# Substitutions in a minibinder against a DUF4326 domain-containing protein

The binder covered a surface of loops and short helical stretches on a DUF4326 domain-containing protein from Actinomycetes, where basic side chains surround several aromatic rings. All structures and outcomes here were computed, not measured in an assay.

Target sequence: MAAPTRYQRSRRKGHHVPAGVTYVGRPTKWANPFGKQELRPRFGDGWREEAGRRFHRMIAERRAGDPSERGSAYPSDEEIRAELVGLDLSCWCPIPKKGEPDWCHAAALISIANDIDDPTLR

Starting binder, 89 residues: MVEKIVEKILDNLKDVDIYGALESEEDGYKYYYFIFLVDDDEYVIKIKMDGGDYENSVETMSYGDDDPELLEKLKKELLKLLKEEEKKQ

Co-folded model of the target and the binder:
């Protein structure tokens, strides 16, 4: 009954990822459609957090009935639930400091797949 | 085979991180996606693993700052290691 966990995947940084954790970065269909090439020119080293914030906003807007083009193209909430429920997920994003929100899209996917109340997705 | 290649890449290329491979079956063939991270730049090299014809099946993608020379270096190292592991058969 423990909630799924989001892991940072890195062999060099000593981040051990248990067997069976599902990778949701590029080039999978679960990848965050907002990325470095688009965001770094404007947001610099903050591009990863901005990408995550945009992912959360994309889902929230879609749920409110106002999906963007990318929100419409991204797998539906129903598809996310069907395929990712109960799974631990990994991506390259750093793990946030204690007490700070996790803006990684993998954290949003966990909330969506497991029907966890997440105000950033409303 | 794939795990040995990942270990050798980590040994040979100091500034490169790699997630081993994602397996995919497409058009009846097995493909492996090798996913690299270099200074927050993601690179993907897709290789058809059926039949051992690695050089003719390579597809590459960049999701960060575009660095074609680095991508070619990663591709060449990967192909070299695949051929070396195949010769040990």
């Amino acid at each position: 009954m423990a909630a799924p966990t989001r892991y940072q995947r890195s062999r060099r940084k000593g981040h051990h990822v248990p067997a069976g954790v599902t990778y949701v970065g590029r080039p999978t269909k679960w990848a965050n459609p907002f990325g470095k090439q688009e965001l770094r020119p404007r947001f610099g080293d903050g591009w990863r957090e901005e990408a995550g914030r945009r992912f959360h906003r994309m889902i929230a807007e879609r749920r409110a009935g106002d999906p963007s083009e990318r929100g419409s193209a991204y797998p539906s909430d129903e598809e996310i639930r069907a395929e990712l429920v109960g799974l631990d997920l990994s991506c390259w994003c750093p793990i946030p400091k204690k007490g700070e929100p996790d803006w990684c899209h993998a954290a949003a996917l966990i909330s969506i797949a497991n029907d966890i109340d997440d105000p950033t997705l409303r | 085979m794939v795990e040995k290649i990942v270990e050798k890449i980590l040994d040979n290329l100091k500034d490169v991180d790699i997630y081993g491979a994602l397996e995919s079956e497409e058009d009846g063939y097995k493909y492996y996606y090798f996913i690299f991270l270099v200074d927050d730049d993601e690179y993907v090299i897709k290789i058809k693993m059926d039949g051992g014809d690695y050089e003719n099946s390579v597809e590459t993608m960049s999701y960060g700052d575009d660095d074609p020379e680095l991508l070619e270096k990663l591709k060449k190292e990967l192909l070299k290691l695949l051929k070396e592991e195949e010769k040990k058969q």

The binder's strands lay against the target's Tyr23, Pro27 and Trp92. Its first helix and the following segment met the target's loop from Arg9 to Arg12, while acidic residues elsewhere faced the target's Lys36 and Arg48. Each variant was made from the best design so far and compared with it. All substitutions were in the binder.

## 1. Asp17 to Glu and Glu42 to Phe

Asp17, in the first strand, hydrogen-bonded to the target's Ser10 and to the backbone of its Arg11 and Arg12. Glu42, in the third strand, rested on the target's Trp92. The variant was predicted to be strongly deleterious and could not be placed reliably. A longer acid may have overshot the loop, or removing a negative charge may have hurt on this basic surface.

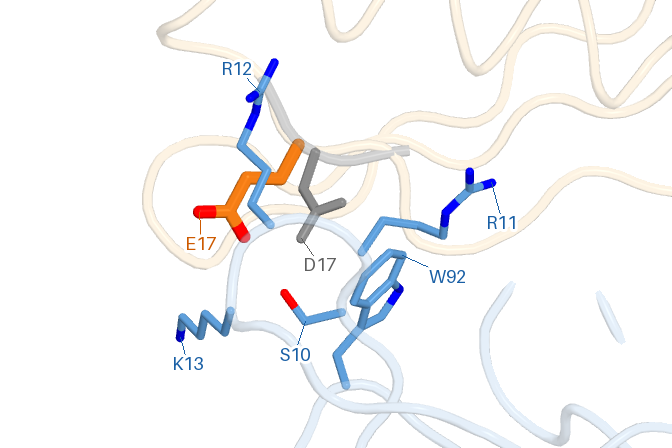
Asp17 to Glu, overlaid on the earlier pose near the target's Ser10, Arg11 and Arg12, with the old side chain gray, the new one orange and target residues blue. Dashes in these pictures mark polar contacts in a single prediction; some don't hold up in repeat predictions, and the text doesn't count them.

## 2. Leu13 to Val and Ile35 to Tyr

The backbone of loop residue Leu13 hydrogen-bonded to the target's Arg12. Ile35, in the second strand, packed against the target's Tyr23, Pro27 and Trp92. A strongly deleterious effect was predicted, with no dependable binding mode. Tyrosine may have fitted poorly among those rings, although the branched valine could also have disturbed the loop.

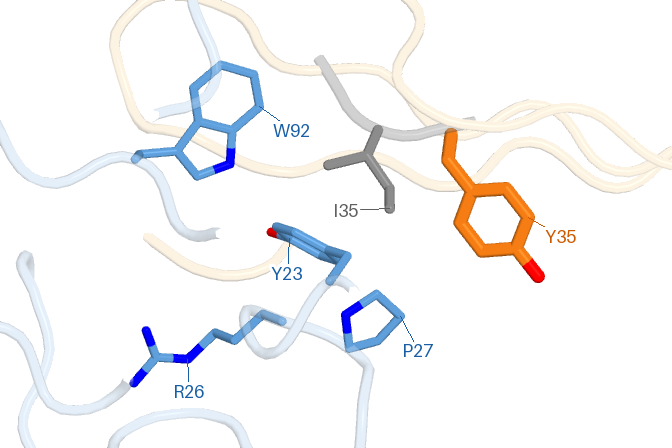
Ile35 to Tyr, with the target's Tyr23, Pro27 and Trp92.

## 3. Leu13 to Arg and Leu22 to Glu

Leu13 contributed its backbone bond to the target's Arg12, and Leu22, in the first strand, touched the target's Tyr23. The pair was predicted to be beneficial, and both substitutions were carried forward.

The backbone of Arg13 bonded to the target's Arg11, Glu22 had no persistent partner, and the binder's Asp40 gained packing against the target's Lys36. Replacing leucines with charged residues may have suited partly exposed positions, but neither change was tested alone.

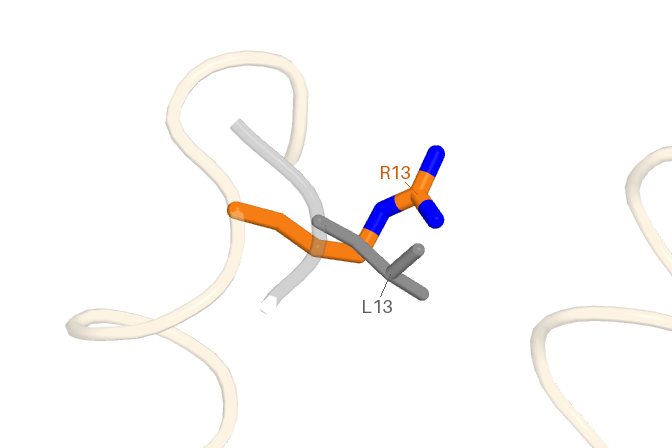
Leu13 to Arg, with no target residue close enough to draw.

## 4. Arg13 to Tyr and Asp41 to Glu

Arg13 reached the target's Arg11 through its backbone, while Asp41, in the third strand, formed a salt bridge with the target's Lys36. Together the substitutions were predicted to be highly deleterious, leaving the binder's position uncertain. Glutamate kept the charge, so its extra length or the ring at position 13 may have been responsible.

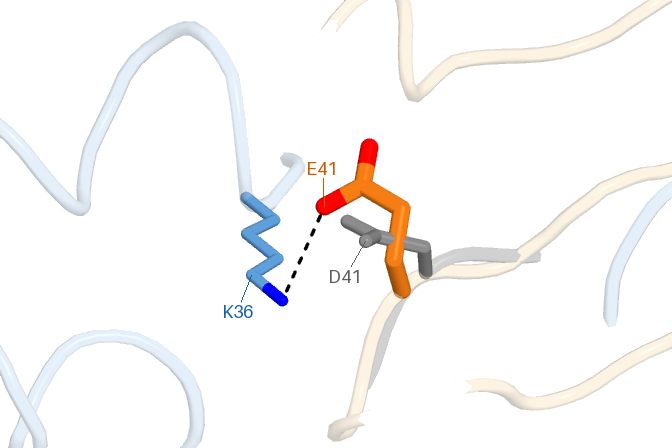
Asp41 to Glu, beside the target's Lys36.

## 5. Leu10 to Phe and Ile35 to Leu

Leu10, in the first helix, packed against the target's Arg11 and bonded to it through the backbone. Ile35 lay on the target's Pro27 and Trp92. The prediction was strongly deleterious.

Phe10 kept the packing but lost the bond, and Leu35 exchanged the target's Pro27 for its Tyr23. The binder's Glu22 gained a salt bridge to the target's Arg9, but Asp17 lost contacts with the target's Ser10, Arg11 and Trp92. The altered hydrophobic shapes may have shifted Asp17 out of place.

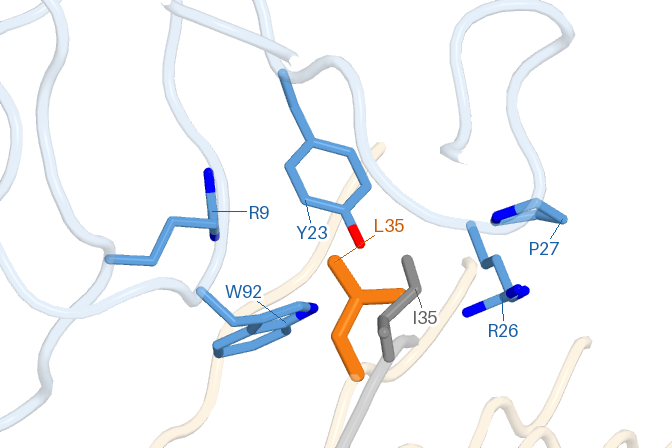
Ile35 to Leu, among the target's Tyr23, Pro27 and Trp92.

## 6. Asp41 to Asn

Asp41 packed against the target's Lys36 and paired with its charge. This single substitution was predicted to be markedly deleterious, and no reliable complex emerged. Asparagine is similar in size but neutral, suggesting that this version of the binder depended on the salt bridge.

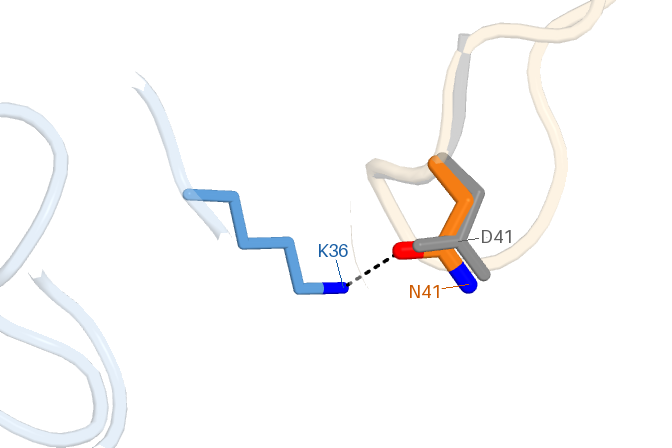
Asp41 to Asn, next to the target's Lys36.

## 7. Tyr29 to Asn and Asp39 to Asn

Tyr29, in the second strand, had no regular target contact. Loop residue Asp39 hydrogen-bonded to the target's Lys36 through its backbone. The variant was predicted to be strongly deleterious, with an unresolved binding mode. Asparagine could in principle make the same backbone bond, so the lost charge or a disturbed binder fold may have mattered instead.

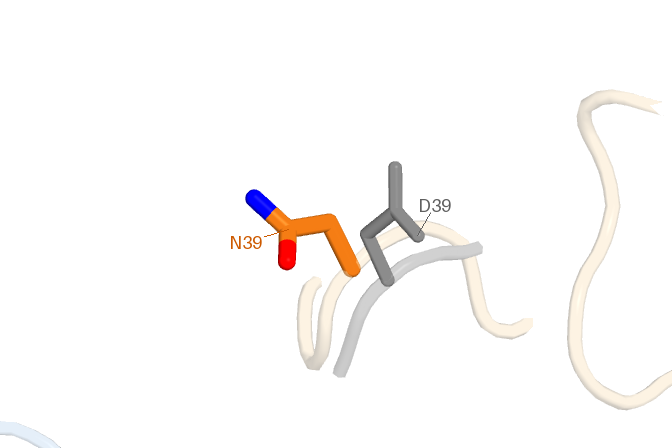
Asp39 to Asn, with no target residue within drawing range.

## 8. Leu81 to Val and Glu86 to Tyr

Both residues sat in the second helix, and neither consistently touched the target. Replacing them was predicted to be highly deleterious, and the binder had no trustworthy placement. Interface contacts did not explain this result, though valine's low helix propensity might have weakened the fold.

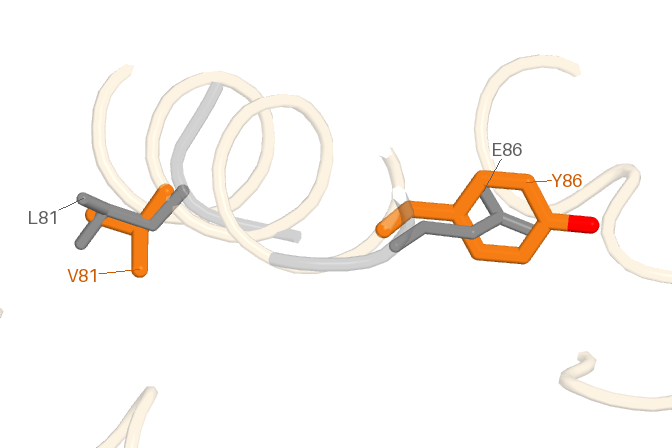
Leu81 to Val and Glu86 to Tyr, overlaid on the earlier pose, with no target residue close enough to draw.

## 9. Ala21 to Tyr and Asp41 to Asn

Ala21, in the first strand, made no lasting target contact, and Asp41 held its salt bridge with the target's Lys36. This combination was predicted to be beneficial and became the best design so far.

Tyr21 packed against the target's Tyr23, and Asn41 hydrogen-bonded to the target's Lys36. The binder's Asp40 traded packing on that lysine for a backbone bond to it, and gained a hydrogen bond to the target's Trp47 and packing on its Arg48. Only Tyr21 distinguished this variant from variant 6, so the added aromatic contact probably supported an arrangement in which the salt bridge was dispensable.

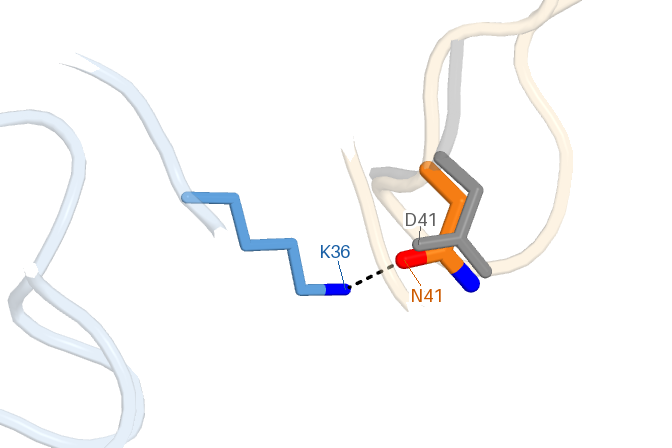
Asp41 to Asn, with the target's Lys36.

## 10. Asp15 to Tyr and Ile35 to Tyr

Loop residue Asp15 had no stable target partner, whereas Ile35 sat among the target's Tyr23, Pro27 and Trp92. A large deleterious effect was predicted.

Tyr15 found no partner either. Tyr35 kept the isoleucine's contacts and added the target's Arg9, while the binder's Glu22 paired with that arginine and Met61 reached the target's Pro27. As in variant 5, however, Asp17 lost contacts with the target's Ser10, Arg11 and Trp92. This recurrence suggested that reshaping position 35 displaced Asp17, at a cost the added contacts could not offset.

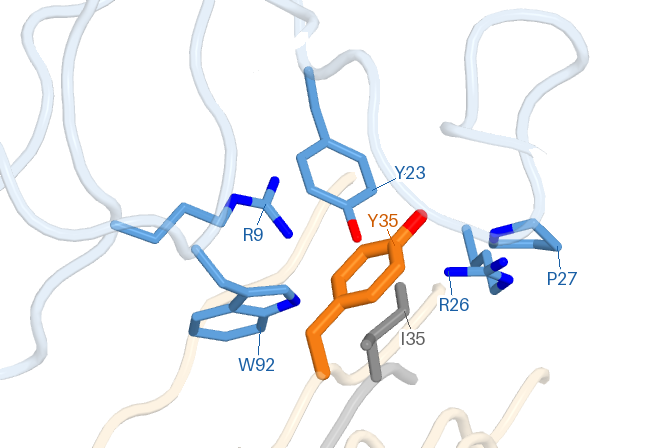
Ile35 to Tyr, with the target's Arg9, Tyr23, Pro27 and Trp92.

## 11. Tyr19 to Ser and Val44 to Trp

Tyr19, in the first strand, packed against the target's Arg9, Tyr23 and Trp92. Val44, in the third, touched the target's Pro27. The pair was predicted to be strongly deleterious and gave no credible docking arrangement. Serine probably left a gap, and tryptophan may have crowded the proline.

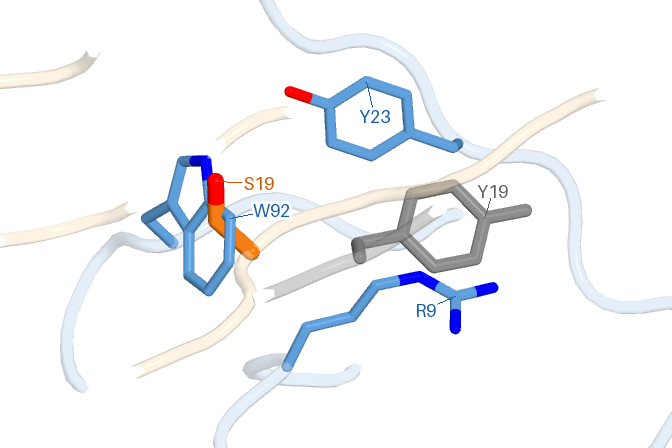
Tyr19 to Ser, overlaid on the earlier pose with the target's Arg9, Tyr23 and Trp92.

## 12. Tyr21 to Gly and Glu42 to Ser

Tyr21 lay against the target's Tyr23. Glu42 now formed a salt bridge with the target's Arg48 as well as touching its Trp92. The outcome was predicted to be highly deleterious, with the binding mode in doubt. Neither small replacement was likely to reach those partners, and glycine may also have destabilized the strand.

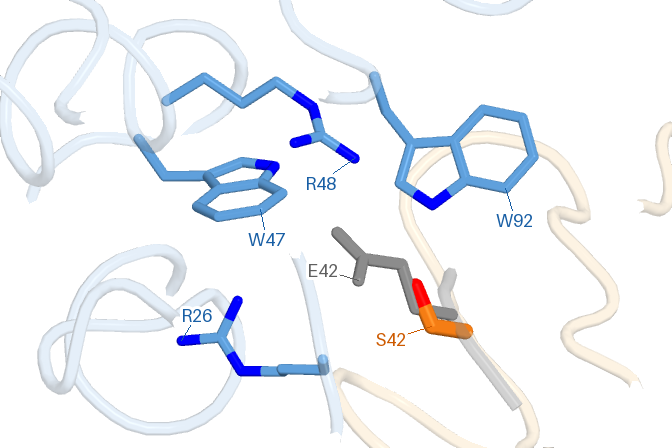
Glu42 to Ser, overlaid on the earlier pose near the target's Arg26, Arg48 and Trp92.

## 13. Leu10 to Trp and Asn41 to Trp

Leu10 packed along the target's Arg11 and Arg12, with a backbone bond to the latter, and Asn41 hydrogen-bonded to the target's Lys36. The two tryptophans were predicted to be strongly deleterious, and the complex was poorly defined. Either ring may have been too bulky, and Trp41 lacked a side-chain oxygen to accept the lysine's hydrogen bond.

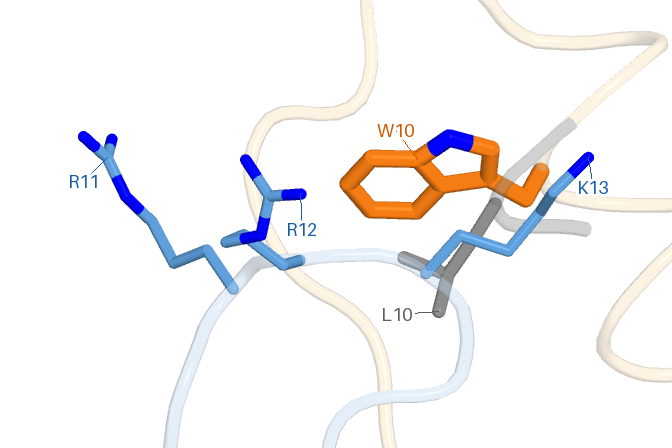
Leu10 to Trp, beside the target's Arg11, Arg12 and Lys13.

## 14. Asp39 to Gln

Asp39 still contacted the target's Lys36 through its backbone. Glutamine alone was predicted to be markedly deleterious and prevented a reliable placement. The backbone contact did not explain this, but both amides tried here removed a negative charge. Aspartate may have shaped the loop or attracted the basic surface from a distance.

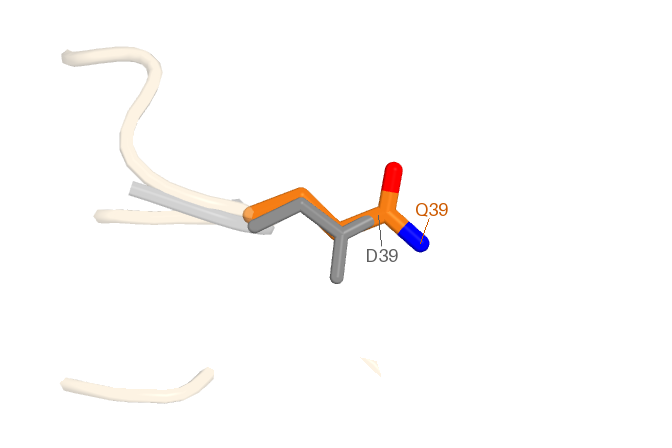
Asp39 to Gln, with no target residue near enough to show.

## 15. Val16 to Tyr and Glu42 to Lys

The backbone of loop residue Val16 bonded to the target's Arg12, and Glu42 engaged the target's Arg48 and Trp92. The variant was predicted to be strongly deleterious, again without a dependable pose. Lysine would be expected to repel the nearby arginines. Every replacement of Glu42 had removed its negative charge, although each came with another substitution.

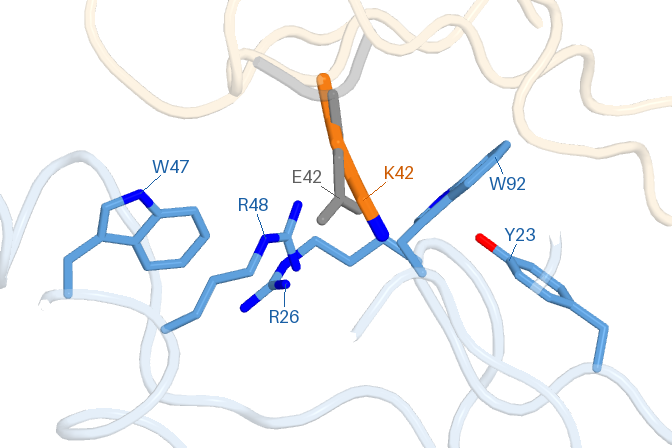
Glu42 to Lys, overlaid on the earlier pose near the target's Arg26, Arg48 and Trp92.

## 16. Glu26 to Asp

The binder's Glu26 sat in a loop without a consistent target contact. Shortening it was predicted to be beneficial, and the substitution was retained. Asp26 also stayed clear of the target, but the binder's Ser62 gained a backbone hydrogen bond to the target's Gln37. The effect was presumably indirect, perhaps through loop geometry.

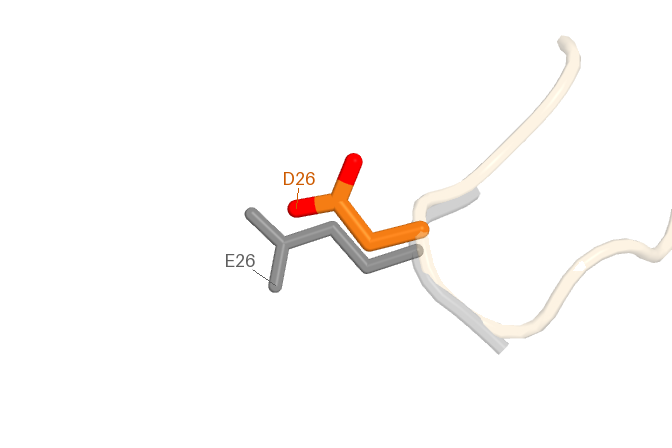
Glu26 to Asp, with no target residue close enough to draw.

## The final design and the target's preferences

Variant 16 was the best design overall, carrying Arg13, Tyr21, Glu22, Asp26 and Asn41. It was predicted to be far better than the starting binder, and its interface was modelled with confidence.

Final binder: MVEKIVEKILDNRKDVDIYGYEESEDDGYKYYYFIFLVDDNEYVIKIKMDGGDYENSVETMSYGDDDPELLEKLKKELLKLLKEEEKKQ

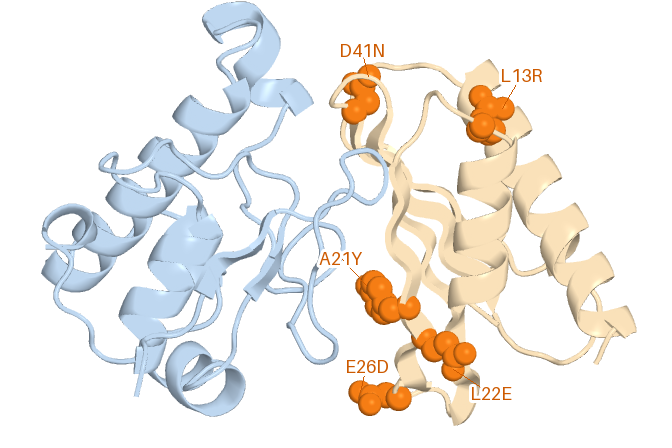
The final complex, with the target pale blue, the binder pale orange and side chains that differ from the start as orange spheres.

The predictions favored a closely fitted hydrophobic center. The binder's Tyr19, Tyr21, Tyr33, Ile35, Leu37 and Val44 covered the target's Tyr23, Pro27 and Trp92, with an aromatic ring useful at position 21 and isoleucine apparently the best fit at 35. At the target's arginine-rich loop, they favored the binder's short, acidic Asp17, supported by Leu10 and by backbone bonds from positions 10, 13 and 16.

Around this center, the predictions favored acids facing basic residues. The binder's Asp40 and Glu42 paired with the target's Arg48, Glu42 also with its Arg26, and Asp65 with its Lys36. Aspartate was preferred at binder position 39, while position 41 suited a short hydrogen-bond acceptor, with asparagine tolerated only alongside Tyr21.

Although most substitutions were tested in pairs, the predictions argued against bulky rings at binder positions 10, 35, 41 and 44, very small residues at 19 and 21, loss of the acid at 39 or 42, and gaining contacts at the expense of those made by Asp17.